The target is a putative 5-carboxymethyl-2-hydroxymuconate delta-isomerase from Microscilla.

Target sequence: MPHFVIECNQSIIERKKPEEVVQAVFDVANASGLFDVQNIKVRLNPYQYYLTANTQADFIHVFARIMEGRTTEMKSILAKKITACLVEMFPNVASVSVDVSDLEKATYCNKRMLS

Starting nanobody binder, numbered sequentially along the chain: QVQLQESGGGLVQAGGSLRLSCAVSGSFKRIPAVDWYRQAPGKQRELVASLVRDESPDYADSVKGRFTITRDNAKNTVYLQMNSLKPEDTAVYYCHALVLPKGGGPGLSFYWGQGTQVTVSS

Modelled complex:
Amino acid sequence: MPHFVIECNQSIIERKKPEEVVQAVFDVANASGLFDVQNIKVRLNPYQYYLTANTQADFIHVFARIMEGRTTEMKSILAKKITACLVEMFPNVASVSVDVSDLEKATYCNKRMLS
Amino acid sequence: QVQLQESGGGLVQAGGSLRLSCAVSGSFKRIPAVDWYRQAPGKQRELVASLVRDESPDYADSVKGRFTITRDNAKNTVYLQMNSLKPEDTAVYYCHALVLPKGGGPGLSFYWGQGTQVTVSS
């Protein structure tokens, strides 16, 4: 059920294969111990049109949506580790950020819940 | 090629102290994140302390104020200072790190140590 959406500009995936970036975020999420490995979903969406600091400077942002019930500290550690991983992969990208937010149990649904 | 080895575990009386060490060896460039986890018998492995780059450390609520994670970059060693130990702290303690290896091998990866036993008697 956790979803990790990586957003970046196109030139990011010209420097590293998108599969490597997806795998890196997957590995951080898996190592956290917060999730069943079978439930972790990671995807990458490159943007052709964007502004960062009023220019086309590189950026990477990750939206991490996880089931509610984890502490703020657990979420903070997850965000810090994903950010550190991406900064190491892309040391010359100034704008790297991660947002961890809760999925509300009452309004989240997947196929398994309907069977 | 990269290996993590914990040491400093043992038997200690309640209220006592121990300092765990985790030596990182092998061919690597940087260690951006280091953690300590623990696993008590019959329980799931839980995070104890985490240190990411130069940020303030994070701690589990159960150990705040008693445990301190630090690192010595010159020695490539991570420490866990454990004070005011309680029987509930009895567990195998694992070092965990995000490491950037040297050379043409795989890139940034996570590594686990083998664990060191800490036993706190009442």

Nothing here comes from a measurement: every structure and every outcome is a computed prediction.

Problem: True or false: leucine in place of the binder's Lys102 weakens binding?

Solution: False; predicted binding barely shifts. Neither side chain makes lasting contact with the target from this spot in CDR3, the third binding loop, which probably explains why the charge is dispensable. Elsewhere, binder Tyr37 gains a hydrogen bond to target Lys81 without evident benefit. The starting design remains the current lead.

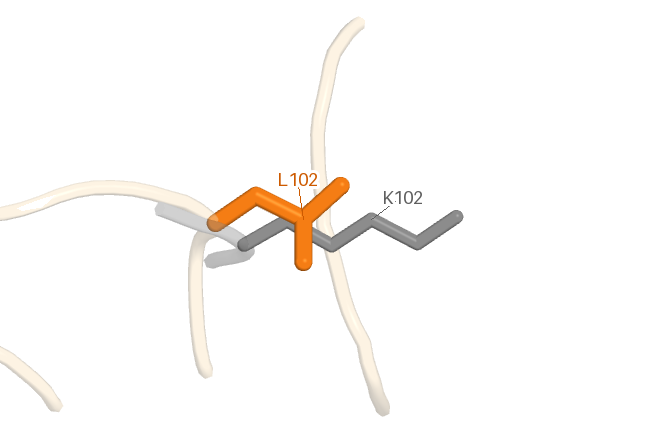
Leucine in place of Lys102, old side chain gray and new orange, with no target residue (blue in close-ups) near enough to draw. These views use one predicted model apiece and draw its polar contacts as dashes; only those that persist from model to model count as bonds in the text.

Problem: With aspartate in place of Pro32, would the binder hold on more firmly?

Solution: No, less firmly, the prediction says, and the change is dropped. This CDR1 proline rests against target Glu88. Aspartate would put one negative charge beside another, a plausible reason why the variant has no reliable modelled position on the target.

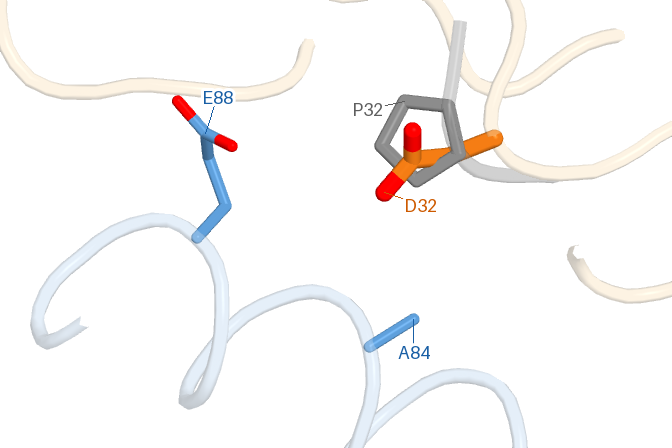
Aspartate in place of Pro32, with target Ala84 and Glu88.

Problem: Real talk, are glutamine in place of Asp35, tyrosine in place of Arg53 and valine in place of Leu108 bad news for binding?

Solution: Yes, predicted binding suffers, so the lead stands. In the lead, Asp35 of CDR1 forms a salt bridge, a pairing of opposite charges, with target Lys81. Arg53 of CDR2 bridges to target Glu88 and touches Ala84, while Leu108 of CDR3 lies against target Cys85 and Glu88. The variant cannot be placed with confidence. Losing both charge pairs may be why, though the three changes cannot be separated.

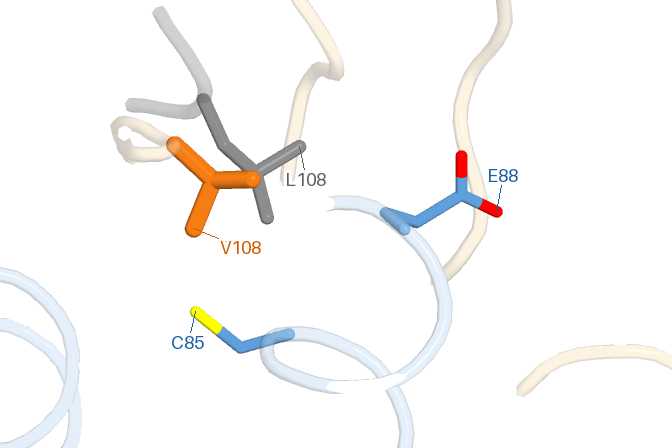
Valine in place of Leu108, overlaid on the earlier pose beside target Cys85 and Glu88.

Problem: Leucine in place of Pro32: keep or toss, binding-wise?

Solution: Keep; predicted binding improves, and this becomes the current lead. Leucine leans on target Glu88 just as proline does, but its surroundings shift. Binder Ala33 and Val52 now meet target Lys81, and binder Ser56 gains a backbone hydrogen bond to target Lys80. Meanwhile, the binder's Leu98 and Leu108 let go of target Cys85 and Glu88, respectively. A larger nonpolar side chain, free of proline's backbone constraint, may help the loops settle against this helix.

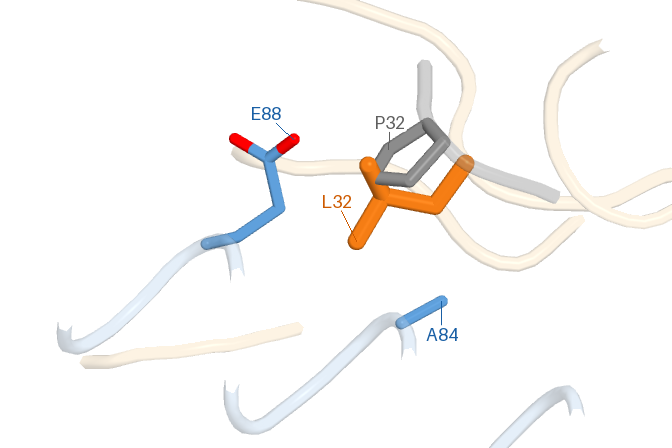
Leucine in place of Pro32, with target Ala84 and Glu88.

Problem: True or false: tyrosine in place of both Arg30 and Asp35, plus valine in place of Tyr59, makes a weaker binder?

Solution: True, it is predicted to be much weaker, and the set is discarded. The CDR1 changes remove the charges that pair Arg30 with target Glu88 and Asp35 with target Lys81. Tyr59, in CDR2, only grazes target Glu73, so the salt bridges are the likelier loss, but there is no dependable bound structure to check.

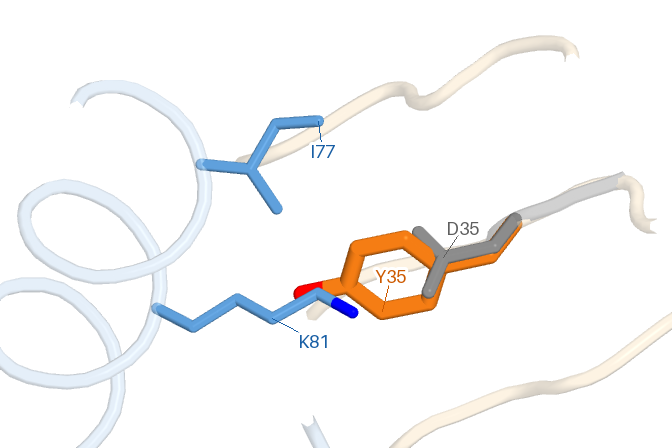
Tyrosine in place of Asp35, overlaid on the earlier pose beside target Ile77 and Lys81.

Problem: Would phenylalanine in place of Leu32, alanine in place of Arg53 and lysine in place of Ser56 give a firmer hold?

Solution: No, the computed hold is far looser, and the lead stays. No convincing complex emerges. Phenylalanine adds bulk where leucine meets target Glu88, alanine cannot reproduce arginine's bridge to that glutamate, and lysine brings positive charge to where serine bonds with target Lys80. Any of these could contribute.

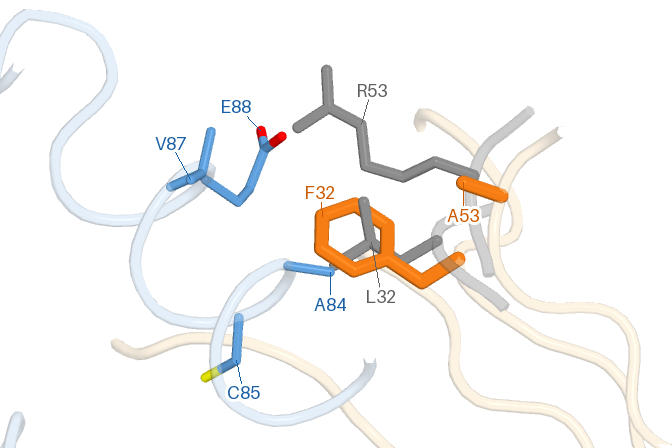
Phenylalanine in place of Leu32 and alanine in place of Arg53, with target Ala84, Cys85, Val87 and Glu88.

Problem: Honestly, is glycine in place of Leu32 bad news?

Solution: Yes, predicted binding suffers badly, so leucine stays. Glycine has no side chain to lay against target Glu88, and the binder's placement becomes uncertain. With leucine ahead of proline, and aspartate and glycine both losing ground, this position seems to want nonpolar substance. Glycine may also make the loop too floppy.

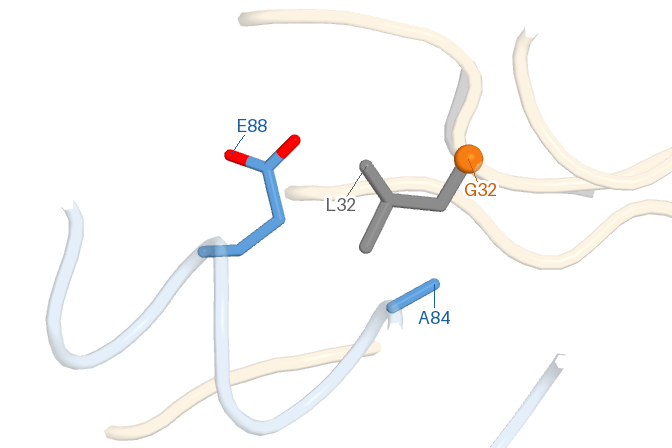
Glycine in place of Leu32, with target Ala84 and Glu88.

Problem: Isoleucine in place of Pro106: keep or toss?

Solution: Keep; predicted binding improves greatly, making this the current lead. The CDR3 proline has no consistent partner, whereas isoleucine reaches target Glu20 and Gln23. Even polar residues like these have carbon stems that a greasy side chain can cover.

Nearby, binder Leu98 picks up target Val28, and binder Leu108 forms a backbone hydrogen bond to target Asp27. Anchoring the loop along this helix apparently outweighs the losses, which include the bridge from binder Arg30 to target Glu88.

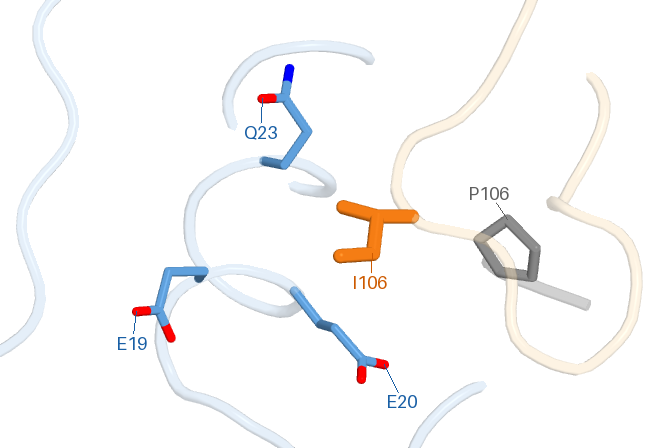
Isoleucine in place of Pro106, with target Glu19, Glu20 and Gln23.

Problem: True or false: tyrosine in place of Asp58 weakens the binder's grip?

Solution: True, by a wide predicted margin, and aspartate stays. This CDR2 aspartate sits against target Ile77 and pairs with Lys80. Tyrosine still touches Ile77 and adds target Glu73, but has no charge to offer the lysine, which also loses its hydrogen bond with binder Ser56. Extra packing appears a poor trade for these polar links.

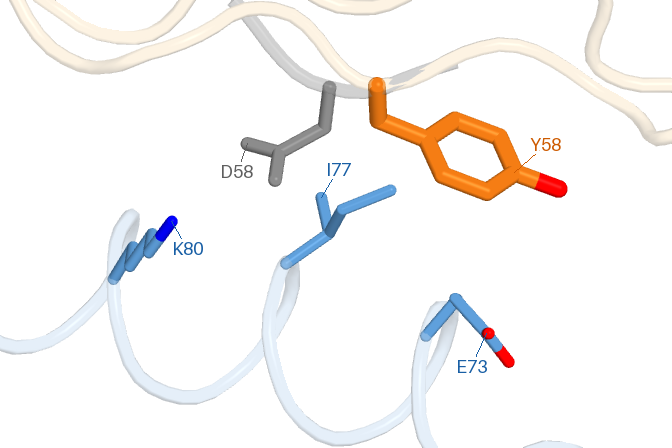
Tyrosine in place of Asp58, with target Glu73, Ile77 and Lys80.

Problem: With valine in place of Gly105, would the binder cling more tightly?

Solution: No, it is expected to cling far less tightly, and the change is dropped. Glycine only brushes target Glu20, while valine lands against target Glu88 and Met89. Binder Leu98 and Ile106 lose their contacts with target Val28 and Gln23. Glycine allows backbone shapes that branched valine resists, so this step probably bends CDR3 away from a useful arrangement.

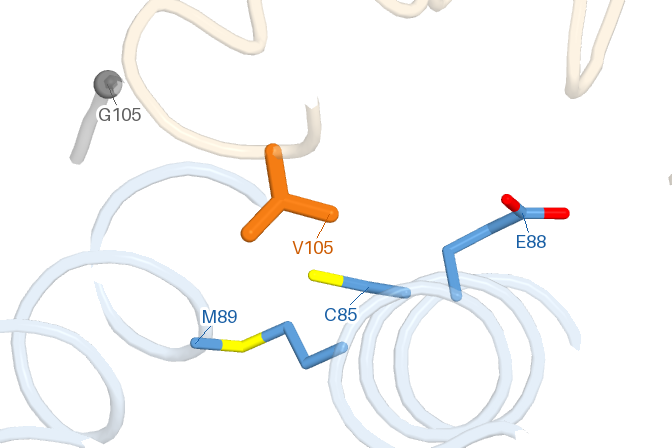
Valine in place of Gly105, with the old binder overlaid on the new pose near target Cys85, Glu88 and Met89.

Problem: Real talk, are methionine in place of Leu98, threonine in place of Gly107 and valine in place of Leu108 bad news?

Solution: No, the prediction is neutral, and the lead is unchanged. Within CDR3, position 98 trades target Val28 for Lys81, and position 107 still only skims the surface. The shorter Val108 retains target Cys85 but gives up Ala24 and the hydrogen bond to Asp27. Binder Arg30 regains its bridge to target Glu88, so gains and losses may cancel.

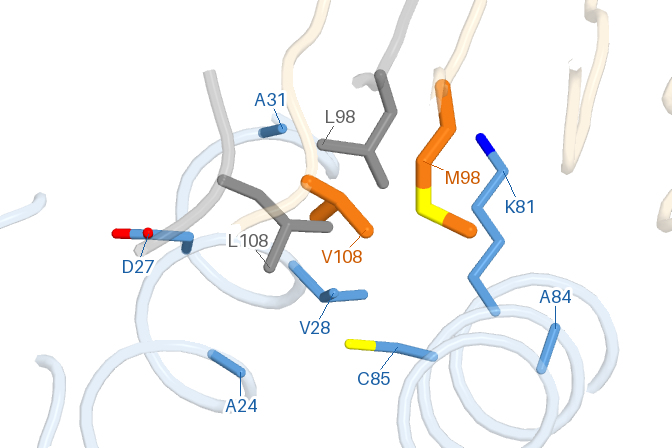
Valine in place of Leu108 and methionine in place of Leu98, with target residues including Ala24, Asp27, Val28, Lys81 and Cys85.

Problem: Asparagine in place of Arg53: keep or toss?

Solution: Toss; predicted binding worsens sharply. Long, positive arginine reaches from CDR2 to target Glu88, while short, neutral asparagine just grazes target Ala84. Binder Leu32 and Leu98 lose packing too. Binder Arg30 does bridge to Glu88 again, but that seems no substitute for arginine at 53.

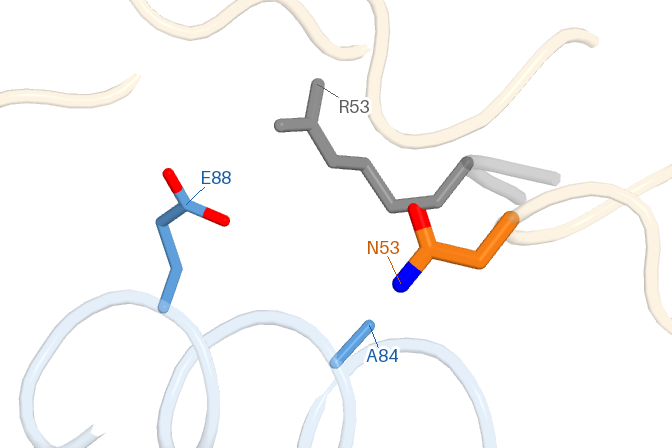
Asparagine in place of Arg53, with target Ala84 and Glu88.

Problem: True or false: glutamate in place of Val52, arginine in place of Tyr59 and histidine in place of Leu108 weaken binding?

Solution: True; computed binding falls steeply, and none is kept. In the lead, Val52 nestles against target Lys80 and Lys81, Leu108 against target Ala24 and Cys85, and Tyr59 hardly reaches target Glu73. Glutamate near lysines sounds attractive, but a spot against their carbon stems may suit a nonpolar residue better. With three changes and no trustworthy complex, that remains a guess.

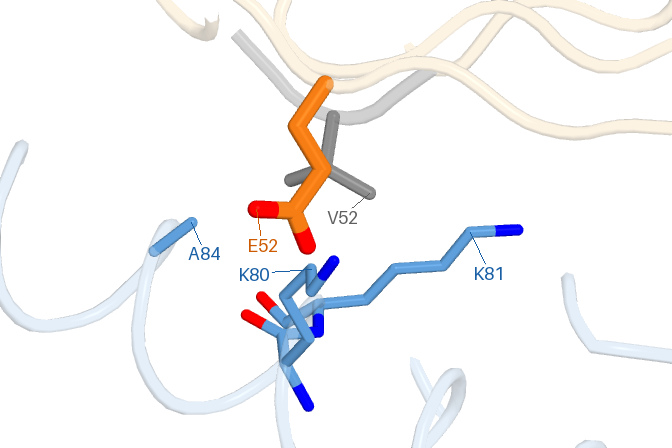
Glutamate in place of Val52, overlaid on the earlier pose beside target Lys80, Lys81 and Ala84.

Problem: Would alanine in place of Asp35, with leucine in place of both Ile106 and Phe110, tighten the hold?

Solution: No, the predicted hold is much weaker, so the lead stands. Alanine cannot form the salt bridge to target Lys81. The leucines reshape CDR3 where Ile106 meets target Glu20 and Gln23 and where Phe110 covers target Ala31. The variant finds no clear seat on the target, and no single change can be blamed.

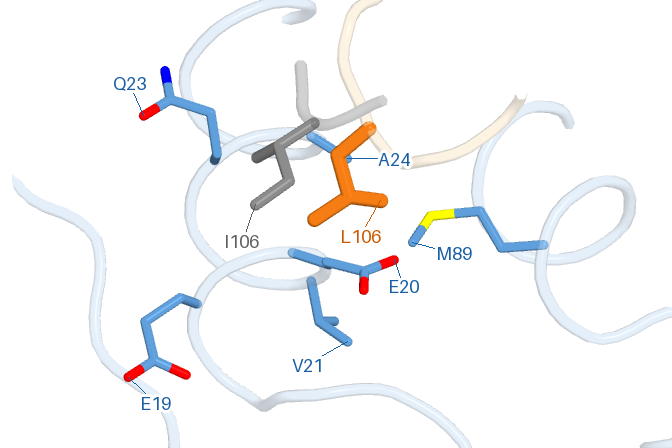
Leucine in place of Ile106, overlaid on the earlier pose near target residues including Glu20, Gln23 and Ala24.

Problem: Frankly, are phenylalanine in place of Glu55, methionine in place of Leu98 and valine in place of Leu108 bad news?

Solution: No, good news: predicted binding rises, and all three enter the current lead. In CDR2, glutamate makes only glancing contact with target Lys80, whereas the phenylalanine ring lies against both Lys80 and Thr83. Met98 again moves from target Val28 to Lys81, and Val108 keeps only target Cys85. Binder Arg30 recovers its bridge to target Glu88, and binder Asp58 its hydrogen bond to target Ser76.

The same two CDR3 changes are neutral alongside Thr107, which points toward the ring as the useful addition, although no step tests it alone.

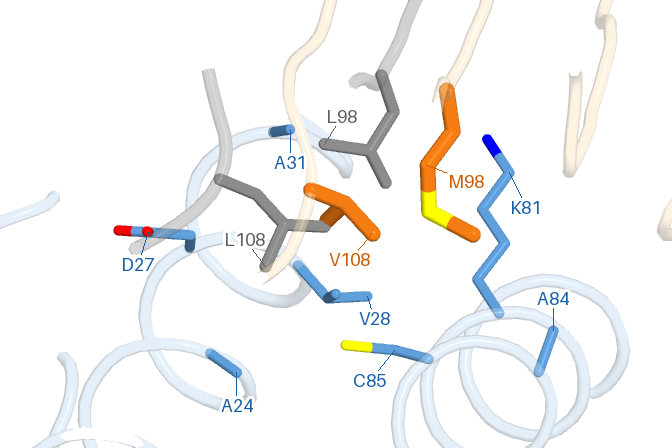
Valine in place of Leu108 and methionine in place of Leu98, with target residues including Val28, Lys81 and Cys85.

Problem: Proline in place of Ser50: keep or toss?

Solution: Toss; modelled binding gets far worse. Both residues touch target Ile77 from CDR2, but with proline, binder Ala33 loses target Lys81 and binder Asp58 loses Ile77. Proline restricts the backbone and lacks an amide hydrogen, so it may distort the strand that supports these neighbors.

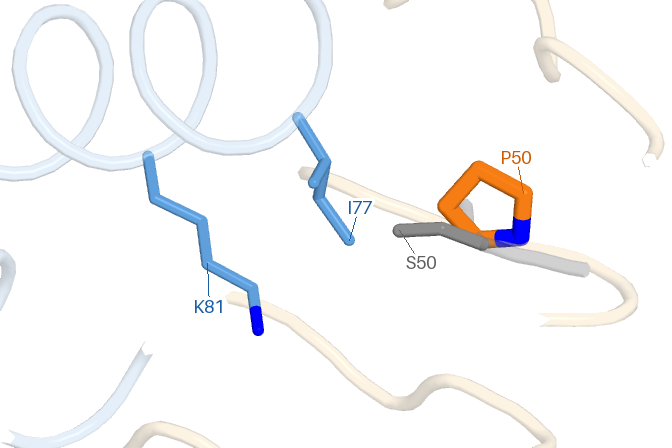
Proline in place of Ser50, with target Ile77 and Lys81.

Problem: True or false: histidine in place of Arg30, lysine in place of Val52 and tyrosine in place of Arg53 make a weaker binder?

Solution: True, far weaker by prediction, and the set is dropped. Both arginines that pair with target Glu88 disappear, and a positive charge arrives where valine meets target Lys80 and Lys81. Lost attraction and added repulsion are both plausible, but the bound arrangement is too uncertain to tell.

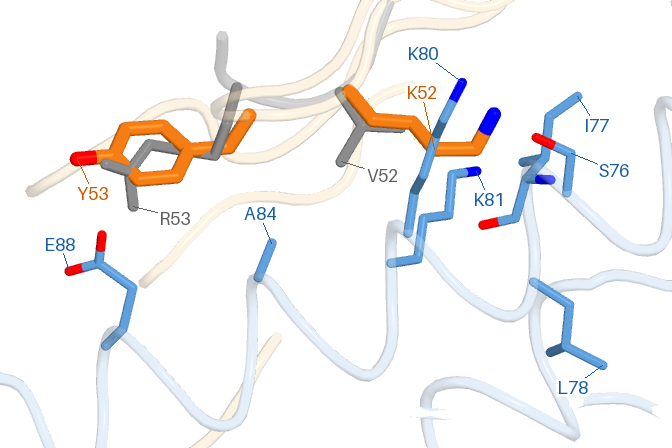
Lysine in place of Val52 and tyrosine in place of Arg53, overlaid on the earlier pose near target residues including Lys80, Lys81 and Glu88.

The best design overall carries Leu32, Phe55, Met98, Ile106 and Val108. Its interface is confidently modelled, and it is predicted to bind far better than the start.

Final sequence: QVQLQESGGGLVQAGGSLRLSCAVSGSFKRILAVDWYRQAPGKQRELVASLVRDFSPDYADSVKGRFTITRDNAKNTVYLQMNSLKPEDTAVYYCHAMVLPKGGGIGVSFYWGQGTQVTVSS

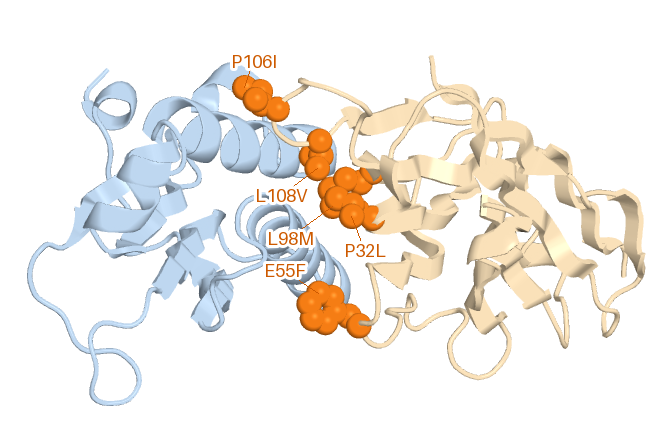
The final complex, target pale blue and binder pale orange, with side chains that differ from the start as orange spheres.

So what does this target want? The predictions favor matching the charges on its helices: binder Arg53 for target Glu88 and binder Asp58 for target Lys80. Binder Asp35, facing target Lys81, and Arg30, facing Glu88, fit that pattern, though they are only changed in combinations.

They also favor nonpolar packing around those pairs: leucine at binder position 32 near target Glu88, isoleucine at 106 against target Glu20, and probably phenylalanine at 55 over target Lys80 and Thr83. Binder Val52 and Phe110 add to this surface, while 98 and 108 tolerate methionine and valine together.

The changes to avoid, by these predictions, are removing the charge at 53 or 58, putting aspartate or glycine at 32 and, less certainly, charging position 52. Backbone freedom seems to matter too: serine is favored over proline at 50, and glycine over valine at 105.